Target, a GAF domain-containing protein from Halalkalibacterium halodurans: MDKSQILDELRLQIGCVPDSASTLTDFYAGIVQVLTDPLDDLCAAIFLTSANAFHKIVSEGGVPFTDQVRFGESLLSVVAIRGKLQCFFTSQDQTIISPFYNGHHLIGQLVIVVQASRYKVTEEDLIFVREVSRFIENQHIKYETMF

Starting design, a minibinder of 94 residues: NEDEEEEEDFDEEDLEIIVEISEELIEILKEIFKLVKENPNDPEKQKLAKNFFAWMELYFEELDEFPNMSAEEREEFLERAEGHIEDFKAALAQ

A model of the two together, with the target as the first chain:
């Protein structure tokens, strides 16, 4: 299957996650599940920002961070400082970290690990991950204002 | 690798160097966070931190172009980055 077709299918599935998510946590779990469904060796997680650390709240598979990561001690802080998506090499994997915001406030970071060298991350993949992060930003607002 | 795919296929040796730079960058980042927190009113230490963050931004901007670099450009980029890492480590040791 063509990569562009795979990414388009993922876009449709991501768009449907809110339909079955009753809480923000369910929404985050749905996002991570969709992102990791195409390949058994893809891993993903969402970290939320607290006053002094990043906290992993949902994950599928292993990511190269503990459940709580203090500021200034990881690549999560590099992305937080830069304020934009970056792909890193961690051991023999590729780790994509993408921040998402409410206004100027960093809500959290989406982490995707591409395991094994068979799959090479491209600009098209990074554009897609950024789109997912923007979708998360839009949906987070809706959950905050739902009454 | 084919010539057309060389920019998209990472050399294992280059990847190992990038991983090492990332690890060293994180160690420097830890020291910078500590230095700024412990010396909030020291303009020289604040300047060192600003210089590190500015370099870090440029490093990652250039790293985004790494797949499009020639083998020679990749070698030069990595050598420059290693040089900056050494400079920051030396500055923090003072």
């Amino acid at each position: 299957m063509d990569k562009s077709q795979i990414l388009d299918e993922l876009r449709l599935q991501i768009g449907c996650v809110p339909d079955s998510a009753s809480t923000l946590t369910d929404f985050y779990a749905g996002i991570v599940q969709v992102l990791t469904d195409p390949l058994d060796d893809l891993c993903a997680a969402i970290f939320l920002t607290s006053a002094n650390a990043f906290h992993k709240i949902v994950s599928e598979g292993g990511v190269p961070f503990t459940d709580q990561v203090r500021f200034g001690e990881s690549l999560l802080s590099v992305v937080a400082i830069r304020g934009k998506l970056q792909c890193f090499f961690t051991s023999q994997d590729q780790t994509i970290i993408s921040p998402f915001y409410n206004g100027h406030h960093l809500i959290g970071q989406l982490v995707i690990v591409v395991q094994a060298s068979r799959y090479k991350v491209t600009e098209e993949d990074l554009i897609f991950v950024r789109e997912v992060s923007r979708f998360i930003e839009n949906q987070h607002i809706k959950y905050e204002t739902m009454f | 690798n084919e010539d057309e795919e060389e920019e998209e296929d990472f050399d294992e040796e280059d990847l190992e160097i990038i991983v090492e730079i990332s690890e060293e960058l994180i160690e420097i980042l830890k020291e910078i966070f500590k230095l700024v927190k412990e010396n909030p009113n020291d303009p020289e230490k604040q300047k060192l931190a600003k210089n590190f963050f500015a370099w870090m931004e440029l490093y990652f901007e250039e790293l985004d172009e790494f797949p499009n670099m020639s083998a020679e450009e990749r070698e030069e980029f990595l050598e420059r980055a290693e040089g900056h890492i050494e400079d920051f480590k030396a500055a923090l040791a003072q």

The site on the target combines helical residues (Leu75, Ser77, Val78, Ile81, Arg82), strand residues (Gln86, Phe88, Phe89) and loop residues (Phe71 to Ser74, Lys84, Thr90, Ser91, Lys120). At the start, the binder's first helix reaches from target Phe89 to the loop around Gly72. Its second helix covers Val78, Ile81 and Phe88 and makes polar contacts with Arg82, Lys84 and Gln86.

All structures and binding effects here are computed, not measured. Each round makes a mutation in the parent, meaning the best design so far.

## Round 1: position 57

Glu57→Asp moves predicted binding sharply upward. On the binder's second helix, Glu57 forms salt bridges with target Arg82 and Lys84. Aspartate, one methylene shorter, pairs only with Arg82. Elsewhere, binder Glu23 gains a hydrogen bond to target Ser91, while some packing is lost. The shorter acid may let the binder seat better, though the contacts do not explain so large a gain. This variant becomes the parent.

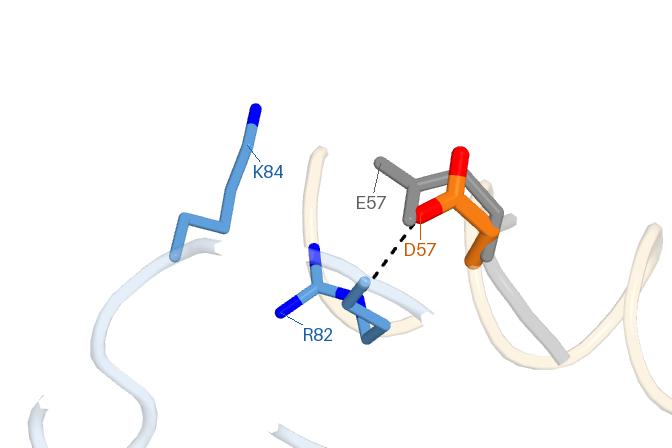
Glu57→Asp beside target Arg82 and Lys84, with the old side chain in gray, the new one in orange and target residues in blue. The close-ups each come from a single predicted structure, whose polar contacts are dashed; the description keeps to bonds found in a majority of the models.

## Round 2: position 29

If Leu29→Gln is introduced, binding is expected to weaken. In the parent, this first-helix leucine rests against target Val78. Glutamine lies against Ile81 instead, and the binder adopts a different pose. A polar amide is probably a poor substitute for hydrocarbon on this nonpolar surface. Leu29 stays.

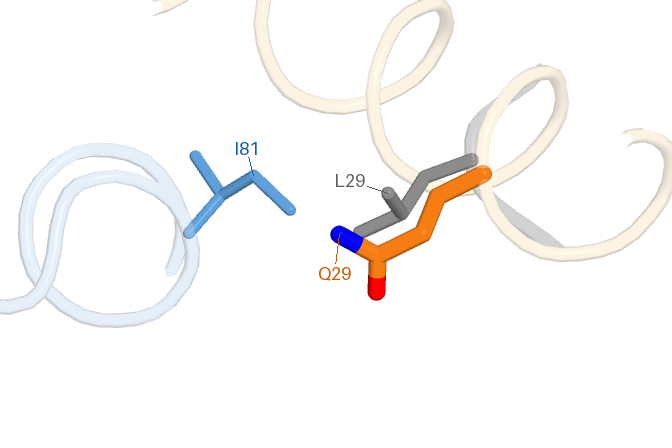
Leu29→Gln near target Ile81, with the old binder laid onto the new pose.

## Round 3: position 57

In the model, Asp57→Ala makes the binder much less sticky toward the target. Alanine removes the carboxylate that pairs with target Arg82, and no reliable pose emerges. Since both acids support a defined complex, the charge pair likely helps anchor the second helix. The parent keeps Asp57.

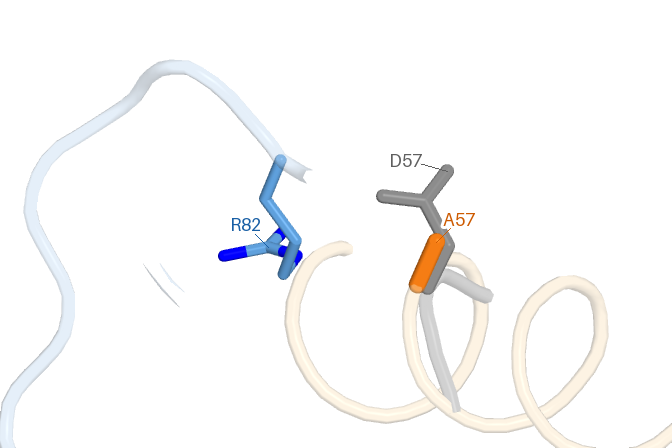
Asp57→Ala near target Arg82, with the variant laid onto the parent's pose.

## Round 4: position 10

With Phe10→Met, predicted binding goes down. Phe10 sits in the loop before the binder's first helix and leans on target Phe89. Methionine finds no lasting contact, and binder Val19 also loses touch with Phe89. A flexible chain apparently cannot replace the broad face of one aromatic ring against another. The mutation is dropped.

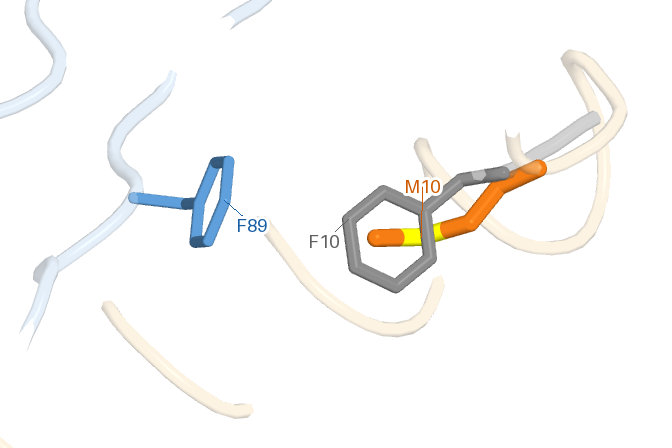
Phe10→Met beside target Phe89.

## Round 5: position 61

Introducing Glu61→Asp is expected to improve binding. One helical turn beyond Asp57, the binder's Glu61 forms a salt bridge with target Lys84. Aspartate keeps that partner and also engages Arg82, while Asp57 gains a backbone hydrogen bond with Arg82. The shorter side chain seems to place its charge where both basic residues can share it. The new parent carries Glu57→Asp/Glu61→Asp.

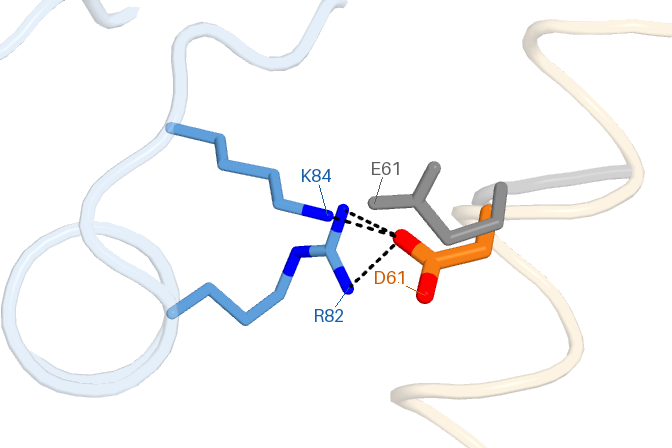
Glu61→Asp with target Arg82 and Lys84.

## Round 6: position 33

Phe33→Gln leaves the modelled binder less sticky. From the first helix, the parent's ring lies across target Gly72, Glu73 and Ser74. Glutamine holds no steady contact, and the binder docks differently. Glycine leaves the loop's backbone exposed, which may favor a broad, flat partner over a small amide. Phe33 is retained.

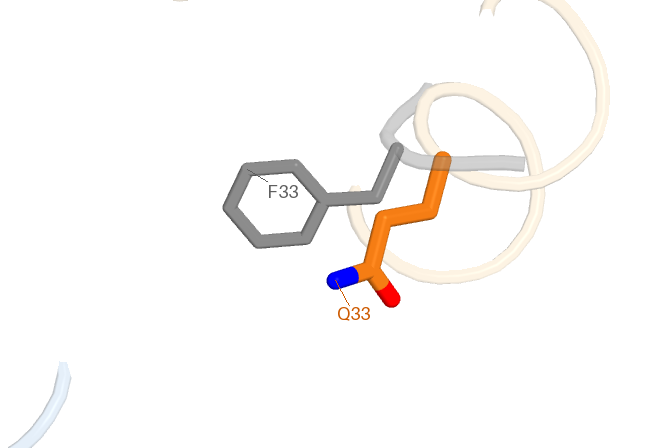
Phe33→Gln, with the old binder laid onto the new pose and no target residue close enough to draw.

## Round 7: position 26

For Ile26→Ala, the predicted direction is steeply downward. Ile26, on the binder's first helix, nestles against target Leu75, whereas alanine only grazes Gly72. The pose shifts, and binder Phe33, Phe53 and Met56 settle onto target Ile81. Those new contacts apparently cannot repay the loss of a bulky, branched side chain against Leu75. The parent is unchanged.

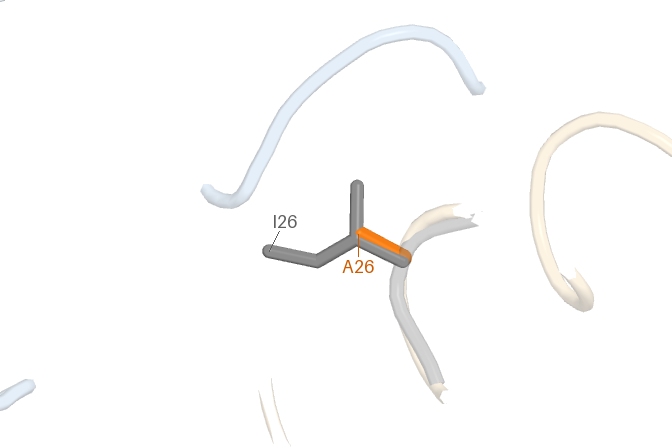
Ile26→Ala, with the old binder laid onto the new pose and no target residue within drawing range.

## Round 8: position 19

If the binder takes Val19→Asn, binding should stay about the same, according to the prediction. This first-helix valine touches target Phe89, Thr90 and Ser91, and asparagine keeps only Thr90. As the pose shifts, binder Ser22 loses a hydrogen bond to the backbone of Phe89, but Leu15, Ile26 and Leu29 find new packing. Gains and losses may roughly cancel. The parent keeps Val19.

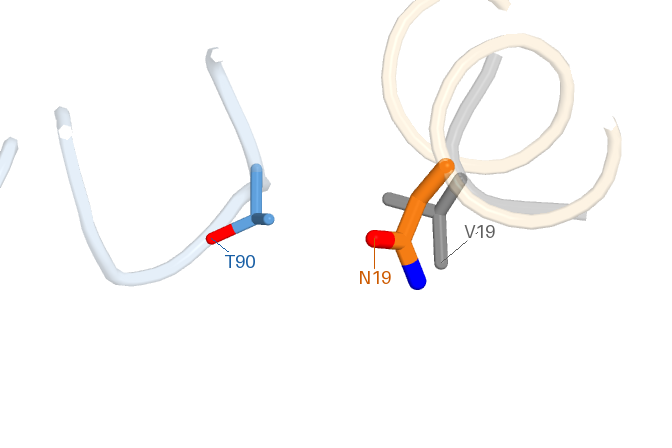
Val19→Asn near target Thr90, with the old binder laid onto the new pose.

## Round 9: position 29

Leu29→Ala renders the binder far less sticky in the model. Leucine fits against target Val78, which alanine's methyl group scarcely reaches. Binder Phe33 leaves target Glu73 for Ser77 and Ile81, without rescuing the design. Taken with the glutamine result, this suggests that position 29 needs both bulk and nonpolar character. Leu29 remains.

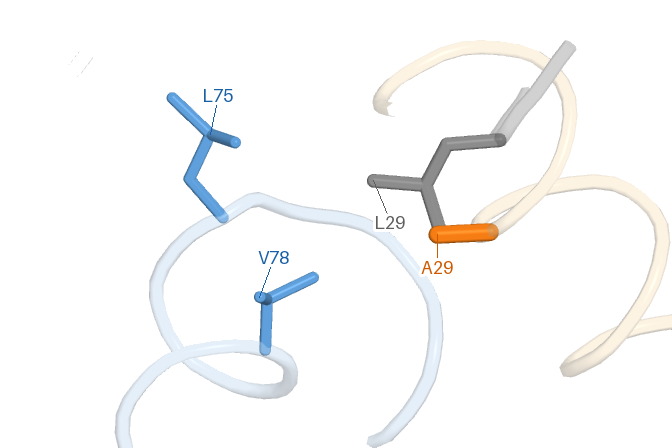
Leu29→Ala with target Leu75 and Val78.

## Round 10: position 33

Phe33→Arg sends predicted binding downward. A positive charge might seem a good match for target Glu73, but arginine makes no persistent contact. The ring's packing on Gly72 through Ser74 disappears and the pose changes. As with glutamine, a flexible polar side chain seems unable to hold this loop. The mutation is not kept.

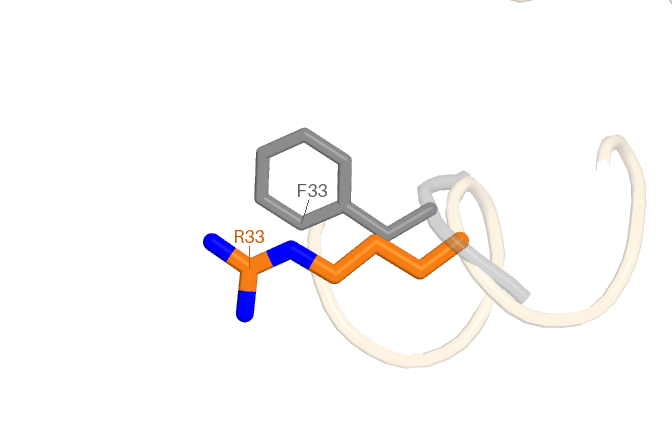
Phe33→Arg, with the old binder laid onto the new pose and no target residue near enough to show.

## Round 11: position 33

With Phe33→Lys in place, binding is expected to weaken greatly. Lysine also gives up the ring's contacts with target Gly72, Glu73 and Ser74, forms no stable replacement, and leads to a different pose. Loss of the nonpolar ring is the likely common cause at this position, although the contacts do not show why lysine fares worst. Phe33 stays.

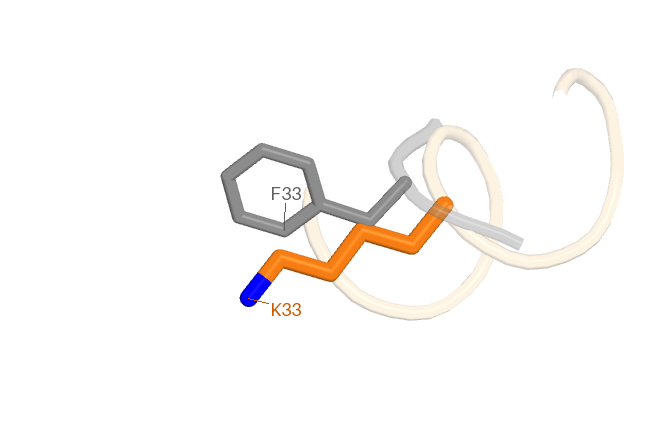
Phe33→Lys, with the old binder laid onto the new pose and no target residue close enough to appear.

## Round 12: position 2

In the prediction, Glu2→Arg makes the binder about as sticky as before. The position lies in the binder's N-terminal tail, where neither side chain holds on to the target. The pose shifts, but reversing a charge that has no partner appears to matter little. The parent stands.

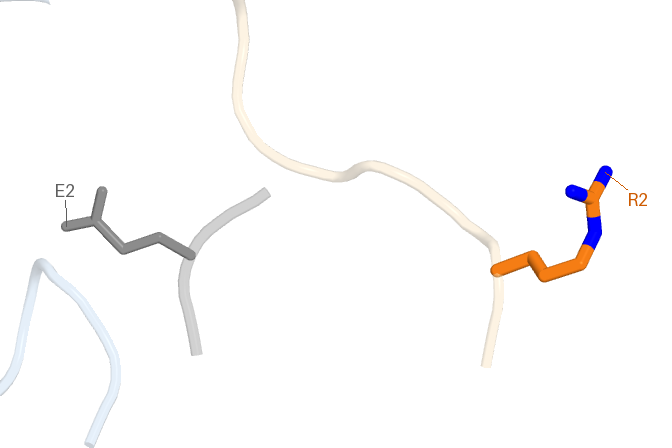
Glu2→Arg, with the old binder laid onto the new pose and no target residue drawn.

## Round 13: position 23

For Glu23→Tyr, predicted binding falls. On the binder's first helix, Glu23 rests on target Thr90 and hydrogen-bonds to both the backbone and side chain of Ser91. Tyrosine merely brushes these residues, and the pose shifts. This polar loop probably suits a carboxylate that accepts hydrogen bonds better than a bulky ring. Glu23 is retained.

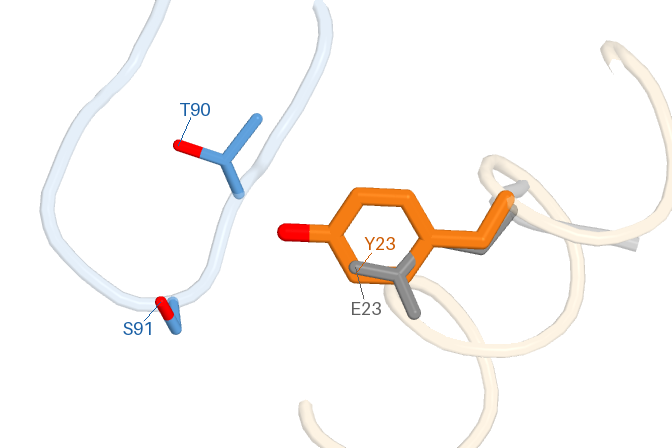
Glu23→Tyr near target Thr90 and Ser91, with the old binder laid onto the new pose.

## Round 14: position 1

If Asn1→Ala is introduced, binding is expected to change little. Neither asparagine nor alanine makes a steady target contact from the tip of the binder's tail, so there is presumably little to gain or lose. The mutation is not carried forward.

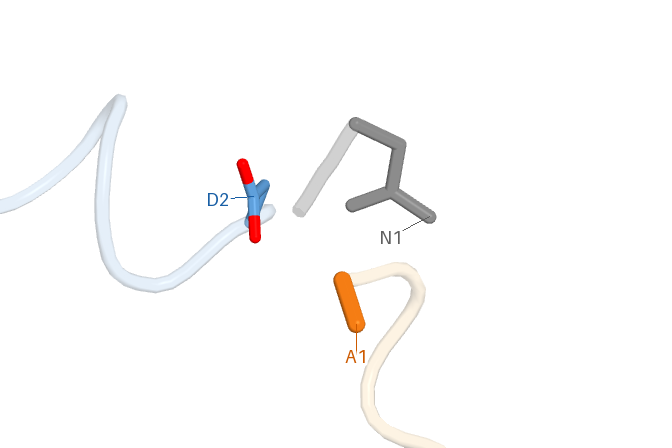
Asn1→Ala near the target's Asp2, with the old binder laid onto the new pose.

## Round 15: position 64

Asp64→Asn makes the modelled binder stickier. In the parent, this second-helix aspartate only skims target Arg82 and Gln86, while asparagine forms a hydrogen bond to Gln86. An amide can both donate and accept, which may suit a neutral glutamine partner. The pose also shifts: binder Leu15, Ile26 and Leu29 gain packing on target Phe89, Ser74 and Gly72, and Asp9 loses Thr122 and Glu123. Similar shifts accompany other outcomes, so the local change is the likelier explanation. The mutation is kept.

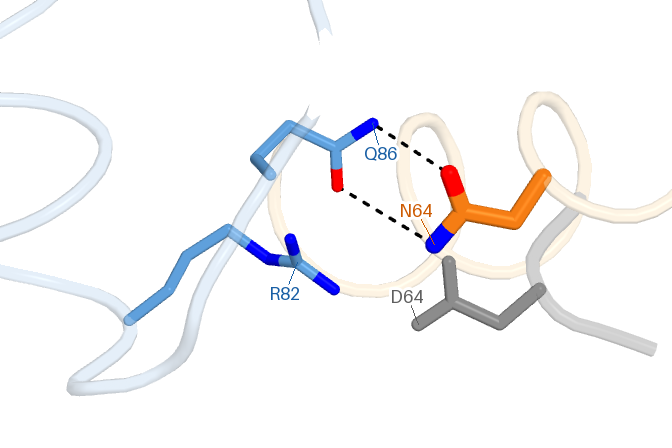
Asp64→Asn with target Arg82 and Gln86.

## The resulting design

The best design carries Glu57→Asp/Glu61→Asp/Asp64→Asn. It is predicted to bind far better than the starting design, and its interface is modelled with confidence.

Final sequence: NEDEEEEEDFDEEDLEIIVEISEELIEILKEIFKLVKENPNDPEKQKLAKNFFAWMDLYFDELNEFPNMSAEEREEFLERAEGHIEDFKAALAQ

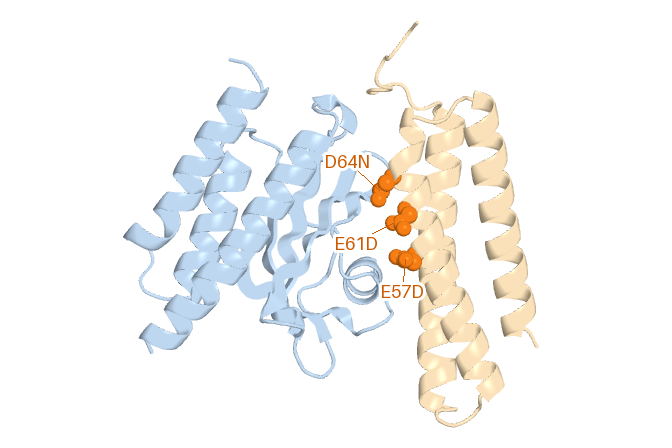
The whole final complex, with the target in pale blue, the binder in pale orange and the side chains that differ from the start as orange spheres.

## What the target wants

The predictions favor short acids facing the target's basic patch: binder Asp57 against Arg82, and Asp61 against Arg82 and Lys84. Next to them, they favor a neutral amide, Asn64, for target Gln86.

They also favor substantial nonpolar side chains at binder positions 10, 26, 29 and 33. In the final model, Phe10 meets target Phe89, Ile26 meets Ser74 and Leu75, Leu29 meets Gly72, and Phe33 meets Phe71, Gly72 and Ile81. Binder Phe53, Met56 and Phe60 together cover target Val78, Ile81 and Phe88, though their importance is untested.

The changes to avoid, by these predictions, are removing the acid at 57, shrinking 26 or 29 to alanine, placing polar or positive side chains at 29 or 33 as tried here, and replacing Phe10 with methionine or Glu23 with tyrosine. Position 19 tolerates asparagine, and the mutations tried at positions 1 and 2 make little predicted difference.